# Antibody substitutions against a BED-type domain-containing protein

The target is a BED-type domain-containing protein from Sulfodiicoccus acidiphilus.

Target sequence: MGSGIETMVEKLVVPTVKVACGFKVEDNELIALVGFAMAPTSREVLTKVSFWLFKINGSVLKCGICDRGPLTRKGLFLHLTRVHREEVKALVRDELTRELKKVAHAGKADLL

Starting Fv, numbered sequentially along each chain: VH: EVQLVQSGAEVKKPGESLKISCKASGYTFTDYSIGWVRQMPGKGLEWMGIIPLKLSIIRYSPSFQGQVTISADKSISTAYLQWSSLKASDTAMYYCARSELSGTDFEYWGQGTLVTVSS VL: DIQMTQSPSSLSASVGDRVTITCQASQDIGKFLNWYQQKPGKAPKLLIYDASYLDTGVPSRFSGSGSGTDFTLTISSLQPEDIATYYCQQFLTPDKLTFGQGTKVEIK

Computed backbone of the complex, before any changes:
């Protein structure tokens, strides 16, 4: 099965939203999703992108994209995955592309 | 040949409004982010905020939230920084800079716009 | 907010000297740190991104290291064109970017 960057982007949307909402994504879960070789790169993507997806004003959790809130952690998860899926994908795509340029394998055809 | 060209120096009085511009060329404007950085005379760099052009997000430094407006006109590849009422303490050099859409490593910078606010 | 403290605030060194500038974060920022060079009268220039990666066209005498709270910019052999103020910048979150106060480097 040929995998492009877009397939990886799709796989990383839900984990990224999980991290943004304060839910843990364990390393073995990430390895199962993207493979051992891509797991470290994917972790960087999740971490950096997640900070765009939420705000905390005092103790109040809000959507980082549209400022909707207050939200619970689960409320934010549903909101991001249902309302902002395309924005999350755009951020994940951009950060994944940037991280792959840092990795010596950025030009390898097998992944990209 | 990525270029960010900023509008010219401004001399203003307190209470006046101002909108300065940063025109981008040599790349696809909406694939990147534009950030704004202040440098007060003889001082260091202060990040003001960022606009990822593909998205409807603007993020401000807490120090500048509510003090300035960041915006863009995608049809002319131009970002803006705007005050509704200038103060003498707004006297500074203002830079725009480009980063990757989700990144904040500013590889390309405008030449700066000097804003002087005095009575 | 995350405070970035640079040391020293200024230094003078001779051409050919090894120069070390440090940057300390008030909390763990991983490797989310960049270094910029600003020559007098000019806009800043990105030198190093993500703690250790040189930007395109940056001379190999520049290097960066560190993670967590302690970061170092090293100039292995100072050149006259390296007269500038150097800034670290953390970017852990997009609404809390901060620069260090700067380190001015001069030639003796």

All structures and binding effects described here are computed, and none is measured.

## The surface around target D94, F51 and W52

The VH L101I mutant is examined for binding, and the predicted result is a loss relative to the starting design, which remains the current lead. In CDR3, VH L101 rests against target A90 and D94 and hydrogen-bonds to D94 through its backbone. Isoleucine retains only the D94 packing, and VH S102 stops packing there. Branching nearer the backbone probably fits this helix face less well.

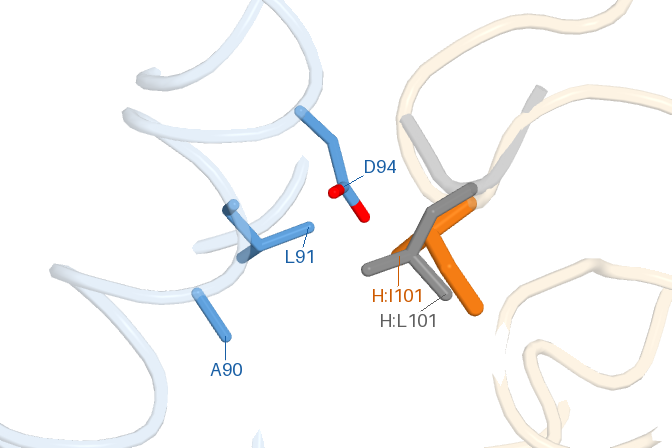
VH L101I beside target A90, L91 and D94, with the old side chain gray, the new one orange and target residues blue. The close-ups each come from a single predicted structure, whose polar contacts are dashed; a bond that most other predictions lack is treated as absent in the text.

If VH L101Y is introduced, the current lead is expected to remain the better binder. Tyrosine reaches target L91 and still lies against D94, but like isoleucine it gives up A90 and the backbone hydrogen bond. Leucine's shape seems to matter more than added bulk.

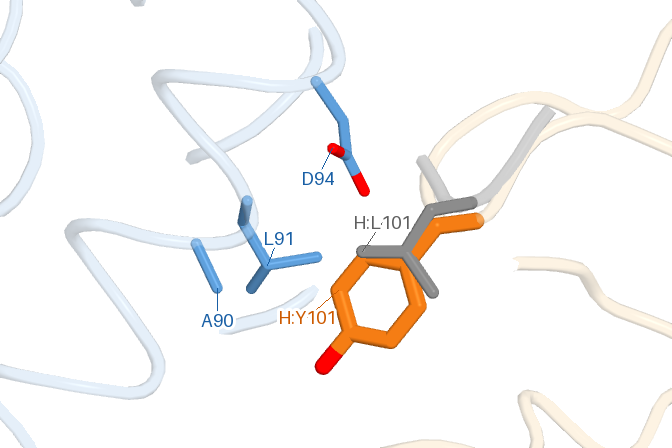
VH L101Y with target A90, L91 and D94.

Predicted binding with VL T93L holds about steady. Both side chains at this CDR3 position lie against target F51, so a more hydrophobic one apparently adds little. Elsewhere, VH L101 picks up target L91 while VH I57 leaves target W52. Threonine is retained.

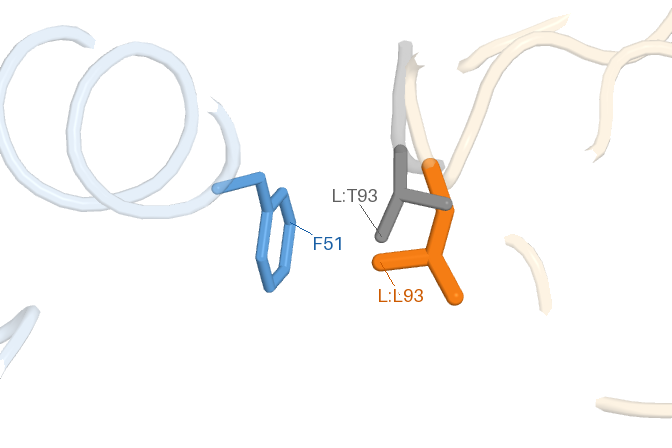
VL T93L next to target F51.

For VH P52N, in CDR2, the computed result is near parity with the current lead. Asparagine takes over proline's contact with target W52. VH S102 loses its packing and side-chain hydrogen bond to target D94 at no evident cost, and the substitution is not kept.

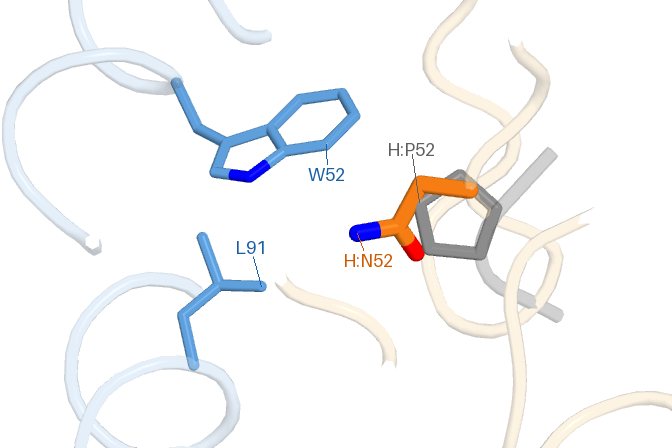
VH P52N with target W52 and L91.

If VH I57L and VH S102E are combined, the current lead is predicted to be by far the better binder. In the lead, VH I57 touches target W52 and I65, and VH S102 hydrogen-bonds with target W52, D94 and E95. The mutant cannot be placed reliably on the target, so its contacts are unknown. A glutamate beside acidic D94 and E95 could be repelled, but its effect cannot be separated from that of VH I57L.

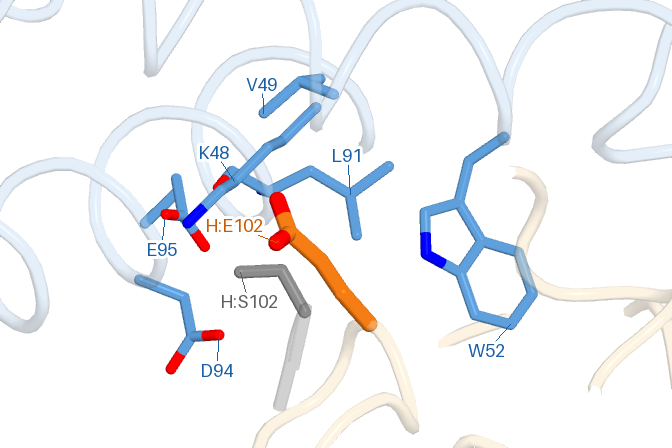
VH S102E with target K48, V49, W52, L91, D94 and E95.

## The VH loops and VL CDR1

With VH E100T and VL F32Y together, predicted binding improves, and this mutant becomes the current lead. In CDR3, VH E100 forms a salt bridge with target K101 and leans on R98, but also sits near the like charge of D94. Threonine barely reaches D94 or R98, giving up the bridge along with the repulsion. In CDR1, VL Y32 lies against target K48 as phenylalanine does. Among other shifts, VH L101 gains target L91. Relief of charge repulsion is a plausible cause, although neither substitution is tested alone.

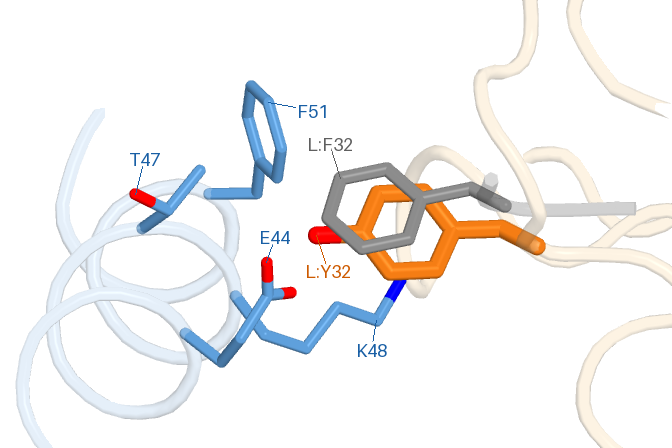
VL F32Y with target E44, T47, K48 and F51.

The VH P52L mutant shows a computed gain in binding over the current lead and replaces it. Leucine, like proline, contacts target W52, and its longer nonpolar side chain may cover the indole ring better. VH I57 returns to W52 as VH L55 leaves it, and VH T100 now hydrogen-bonds to target D94, so part of the benefit may be indirect.

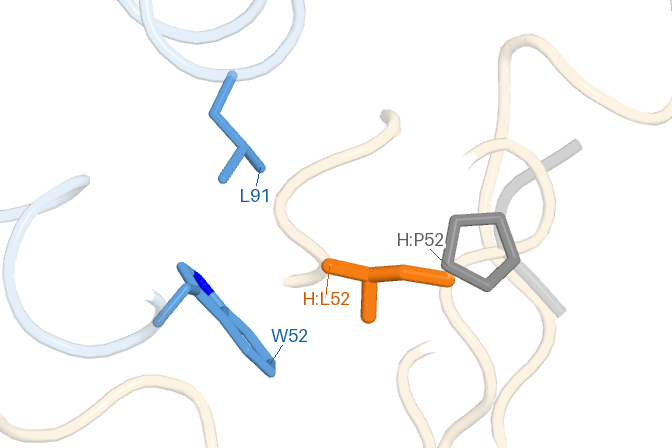
VH P52L with target W52 and L91.

If VH L55N is paired with VH D105E, the current lead is expected to bind far better than the mutant. In CDR2, VH L55 lies across target E87 and L91, whereas asparagine touches only E87. In CDR3, VH E105 preserves the salt bridge to target R98 and adds packing, and VH T104 also engages R98, but VH T100 loses its bond to target D94. Withdrawing a hydrophobic partner from L91 may be costly, though either substitution could be responsible.

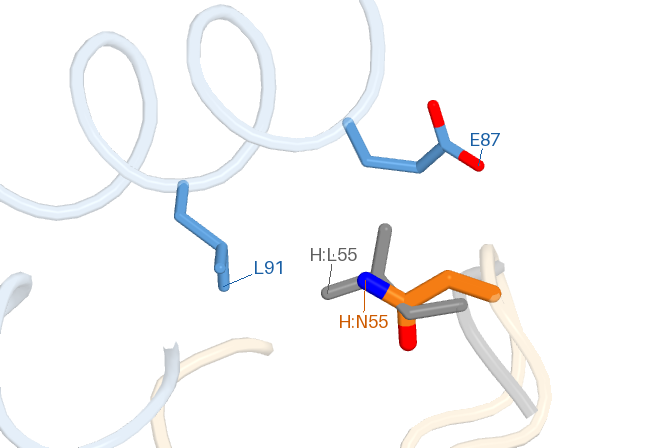
VH L55N with target E87 and L91.

Modelled binding with VH L52A worsens. Alanine makes no lasting contact with the target, whereas leucine reaches target W52. VH S102 moves against that ring, but both it and VH T100 lose their hydrogen bonds to target D94. Leucine is kept, and the loss suggests that its bulk both covers W52 and helps position CDR3.

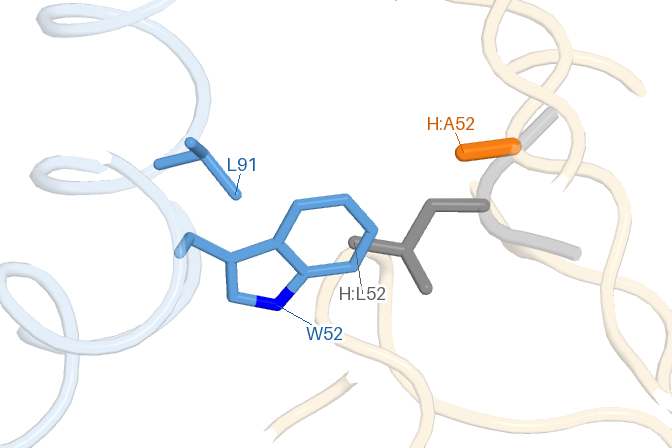
VH L52A with target W52 and L91.

## VL CDR3 and the adjoining VH loops

When VL F91H is examined, the predicted result is stronger binding, making it the current lead. Phenylalanine only grazes target K48, while histidine hydrogen-bonds to it through both side chain and backbone. VL P94 also comes to rest on K48, and VH R59 gains a bond to the target F51 backbone, although VL D50 loses its K48 salt bridge. A compact polar ring probably suits the lysine's charged tip better than a nonpolar one.

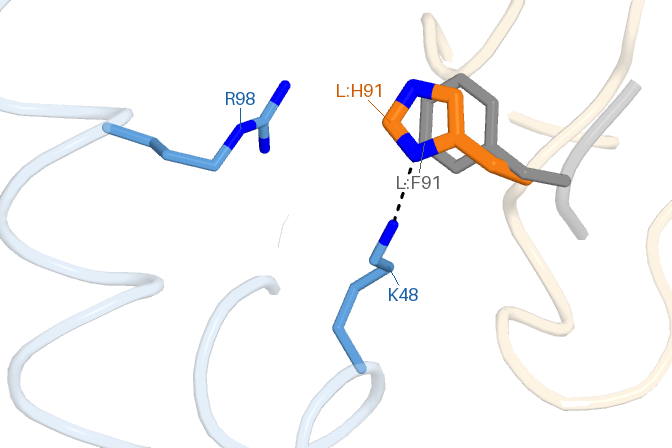
VL F91H with target K48 and R98.

If VH L55F and VL P94Y are made together, the current lead is predicted to stay the stronger binder. VH F55 keeps target E87 but exchanges L91 for A90. VL Y94 keeps target F51 and W52 but loses proline's contact with K48. VH I57 and VH R59 also stop packing against W52, suggesting that one or both new rings disturb the fit around it.

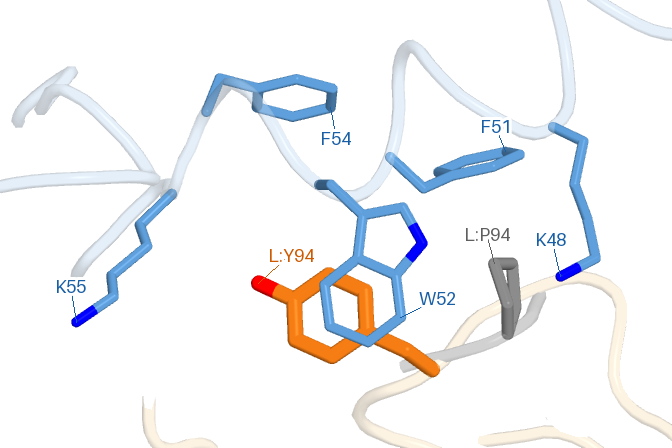
VL P94Y with target K48, F51, W52, F54 and K55.

With VH T100I and VL H91Y, computed binding worsens sharply. Isoleucine lies against target D94 and R98 but cannot supply threonine's hydrogen bond to D94, and VH S102 loses its side-chain bond there too. Tyrosine hydrogen-bonds to target K48 and R98, but the backbone bond to K48 disappears. Covering a carboxylate with a nonpolar group may be unfavorable, as may the larger ring, and this mutant does not distinguish the two.

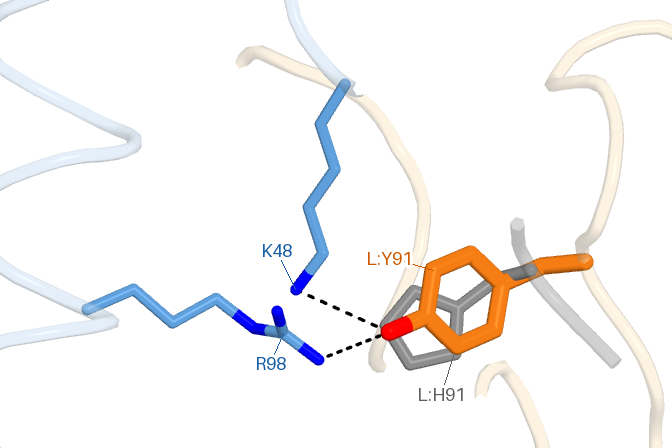
VL H91Y with target K48 and R98.

For VL P94F alone, the predicted result is a large loss of binding relative to the current lead. Proline touches target K48, F51 and W52, whereas phenylalanine reaches only W52. VH I50 and VH I57 come away from W52, and VH R59 loses its bond to the target F51 backbone. Together with the tyrosine mutant, this suggests that the site needs proline's compactness or rigidity.

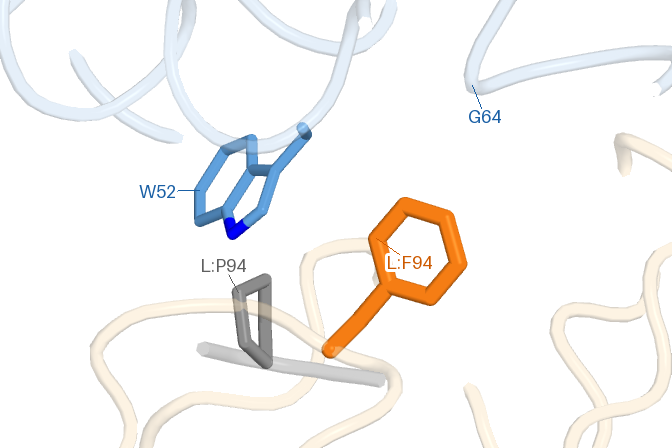
VL P94F with target W52 and G64, the old binder superimposed on the new pose.

## VL CDR1 and the charged target helices

If VL K31D is introduced, the mutant is expected roughly to match the current lead in binding. Lysine forms salt bridges with target E44 and E99 but sits near the like-charged K102. Aspartate pairs with K102 instead, and VH T104 gains a hydrogen bond to target R98. This mixed patch seems to offer partners for either charge, and lysine stays.

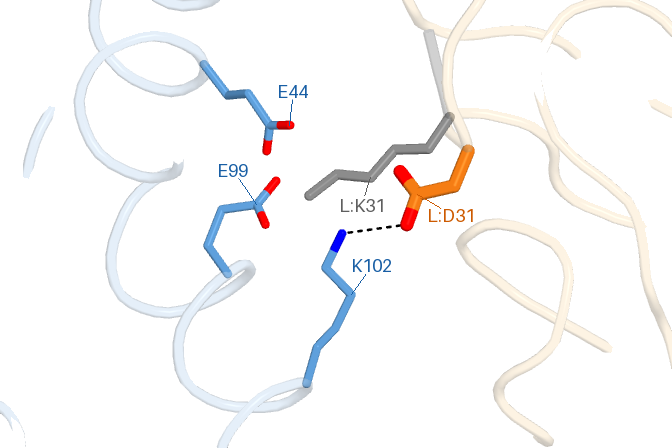
VL K31D with target E44, E99 and K102.

Predicted binding with VL Y32R is about unchanged. In the current lead, tyrosine lies against target K48 and hydrogen-bonds to E99. Arginine forms salt bridges with target E44, E95 and E99, but also approaches the positive K48 and R98. VL H91 loses its backbone bond to K48, and VH L101 leaves target L91. Gains and costs appear to cancel, and tyrosine is retained.

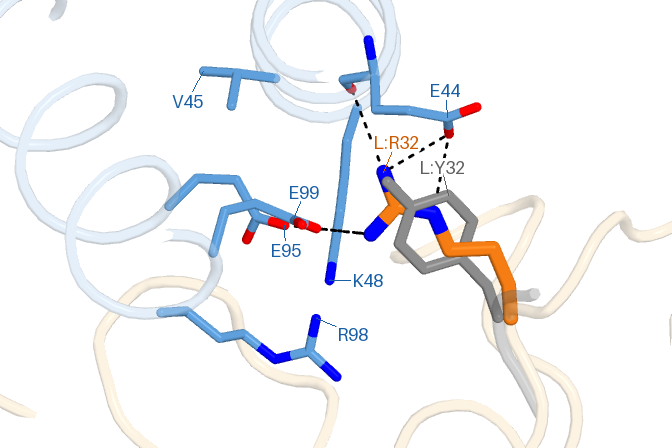
VL Y32R with target E44, V45, K48, E95, R98 and E99.

## VH CDR2 and CDR3

The mutant carrying VH L52V and VH L101Q shows a computed loss of binding, so it does not replace the current lead. Valine still touches target W52. Glutamine keeps the packing and backbone bond at target D94 but loses A90 and L91. Reduced hydrophobic contact is a likely explanation, though the share of each substitution is unknown.

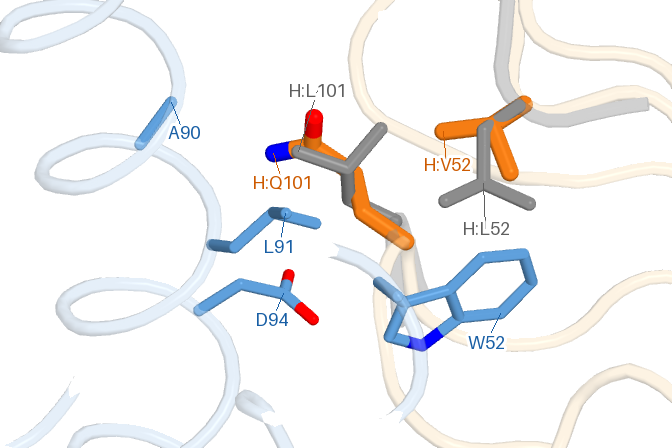
VH L52V and VH L101Q with target W52, A90, L91 and D94.

## The complete interface

The best design carries VH P52L, VH E100T, VL F32Y and VL F91H. It is predicted to bind far better than the starting Fv, with a confidently modelled interface.

Final sequence: VH: EVQLVQSGAEVKKPGESLKISCKASGYTFTDYSIGWVRQMPGKGLEWMGIILLKLSIIRYSPSFQGQVTISADKSISTAYLQWSSLKASDTAMYYCARSTLSGTDFEYWGQGTLVTVSS VL: DIQMTQSPSSLSASVGDRVTITCQASQDIGKYLNWYQQKPGKAPKLLIYDASYLDTGVPSRFSGSGSGTDFTLTISSLQPEDIATYYCQQHLTPDKLTFGQGTKVEIK

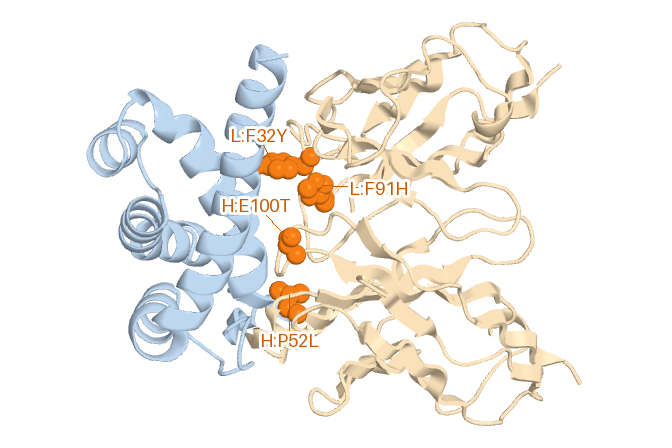
The final complex, with the target pale blue, the binder pale orange and side chains that differ from the start shown as orange spheres.

The predictions favor a close, largely hydrophobic fit around target F51 and W52. Leucine does best among the residues tried at VH 52, supported by VH I50 and I57, while VH R59 hydrogen-bonds to the target backbone. Proline is preferred at VL 94. On the helix bearing target A90 and L91, the models favor leucine at VH 101 and, on evidence from double mutants only, at VH 55.

Target D94 appears best served by small neutral hydrogen-bonding residues, VH T100 and S102. For target K48, the predictions favor histidine at VL 91, with VL Y32 alongside. Aspartates at VH 105 and VL 50 pair with target R98, and the latter also with K102, although their individual contributions are untested. Changing the charge at VL 31 or 32, or enlarging VL 93, brings no clear predicted benefit.

The models disfavor alanine at VH 52, an aromatic ring at VL 94, and isoleucine or tyrosine at VH 101. More tentatively, they argue against acidic side chains near target D94, a nonpolar one at VH 100, and polar replacements for the leucines facing target L91.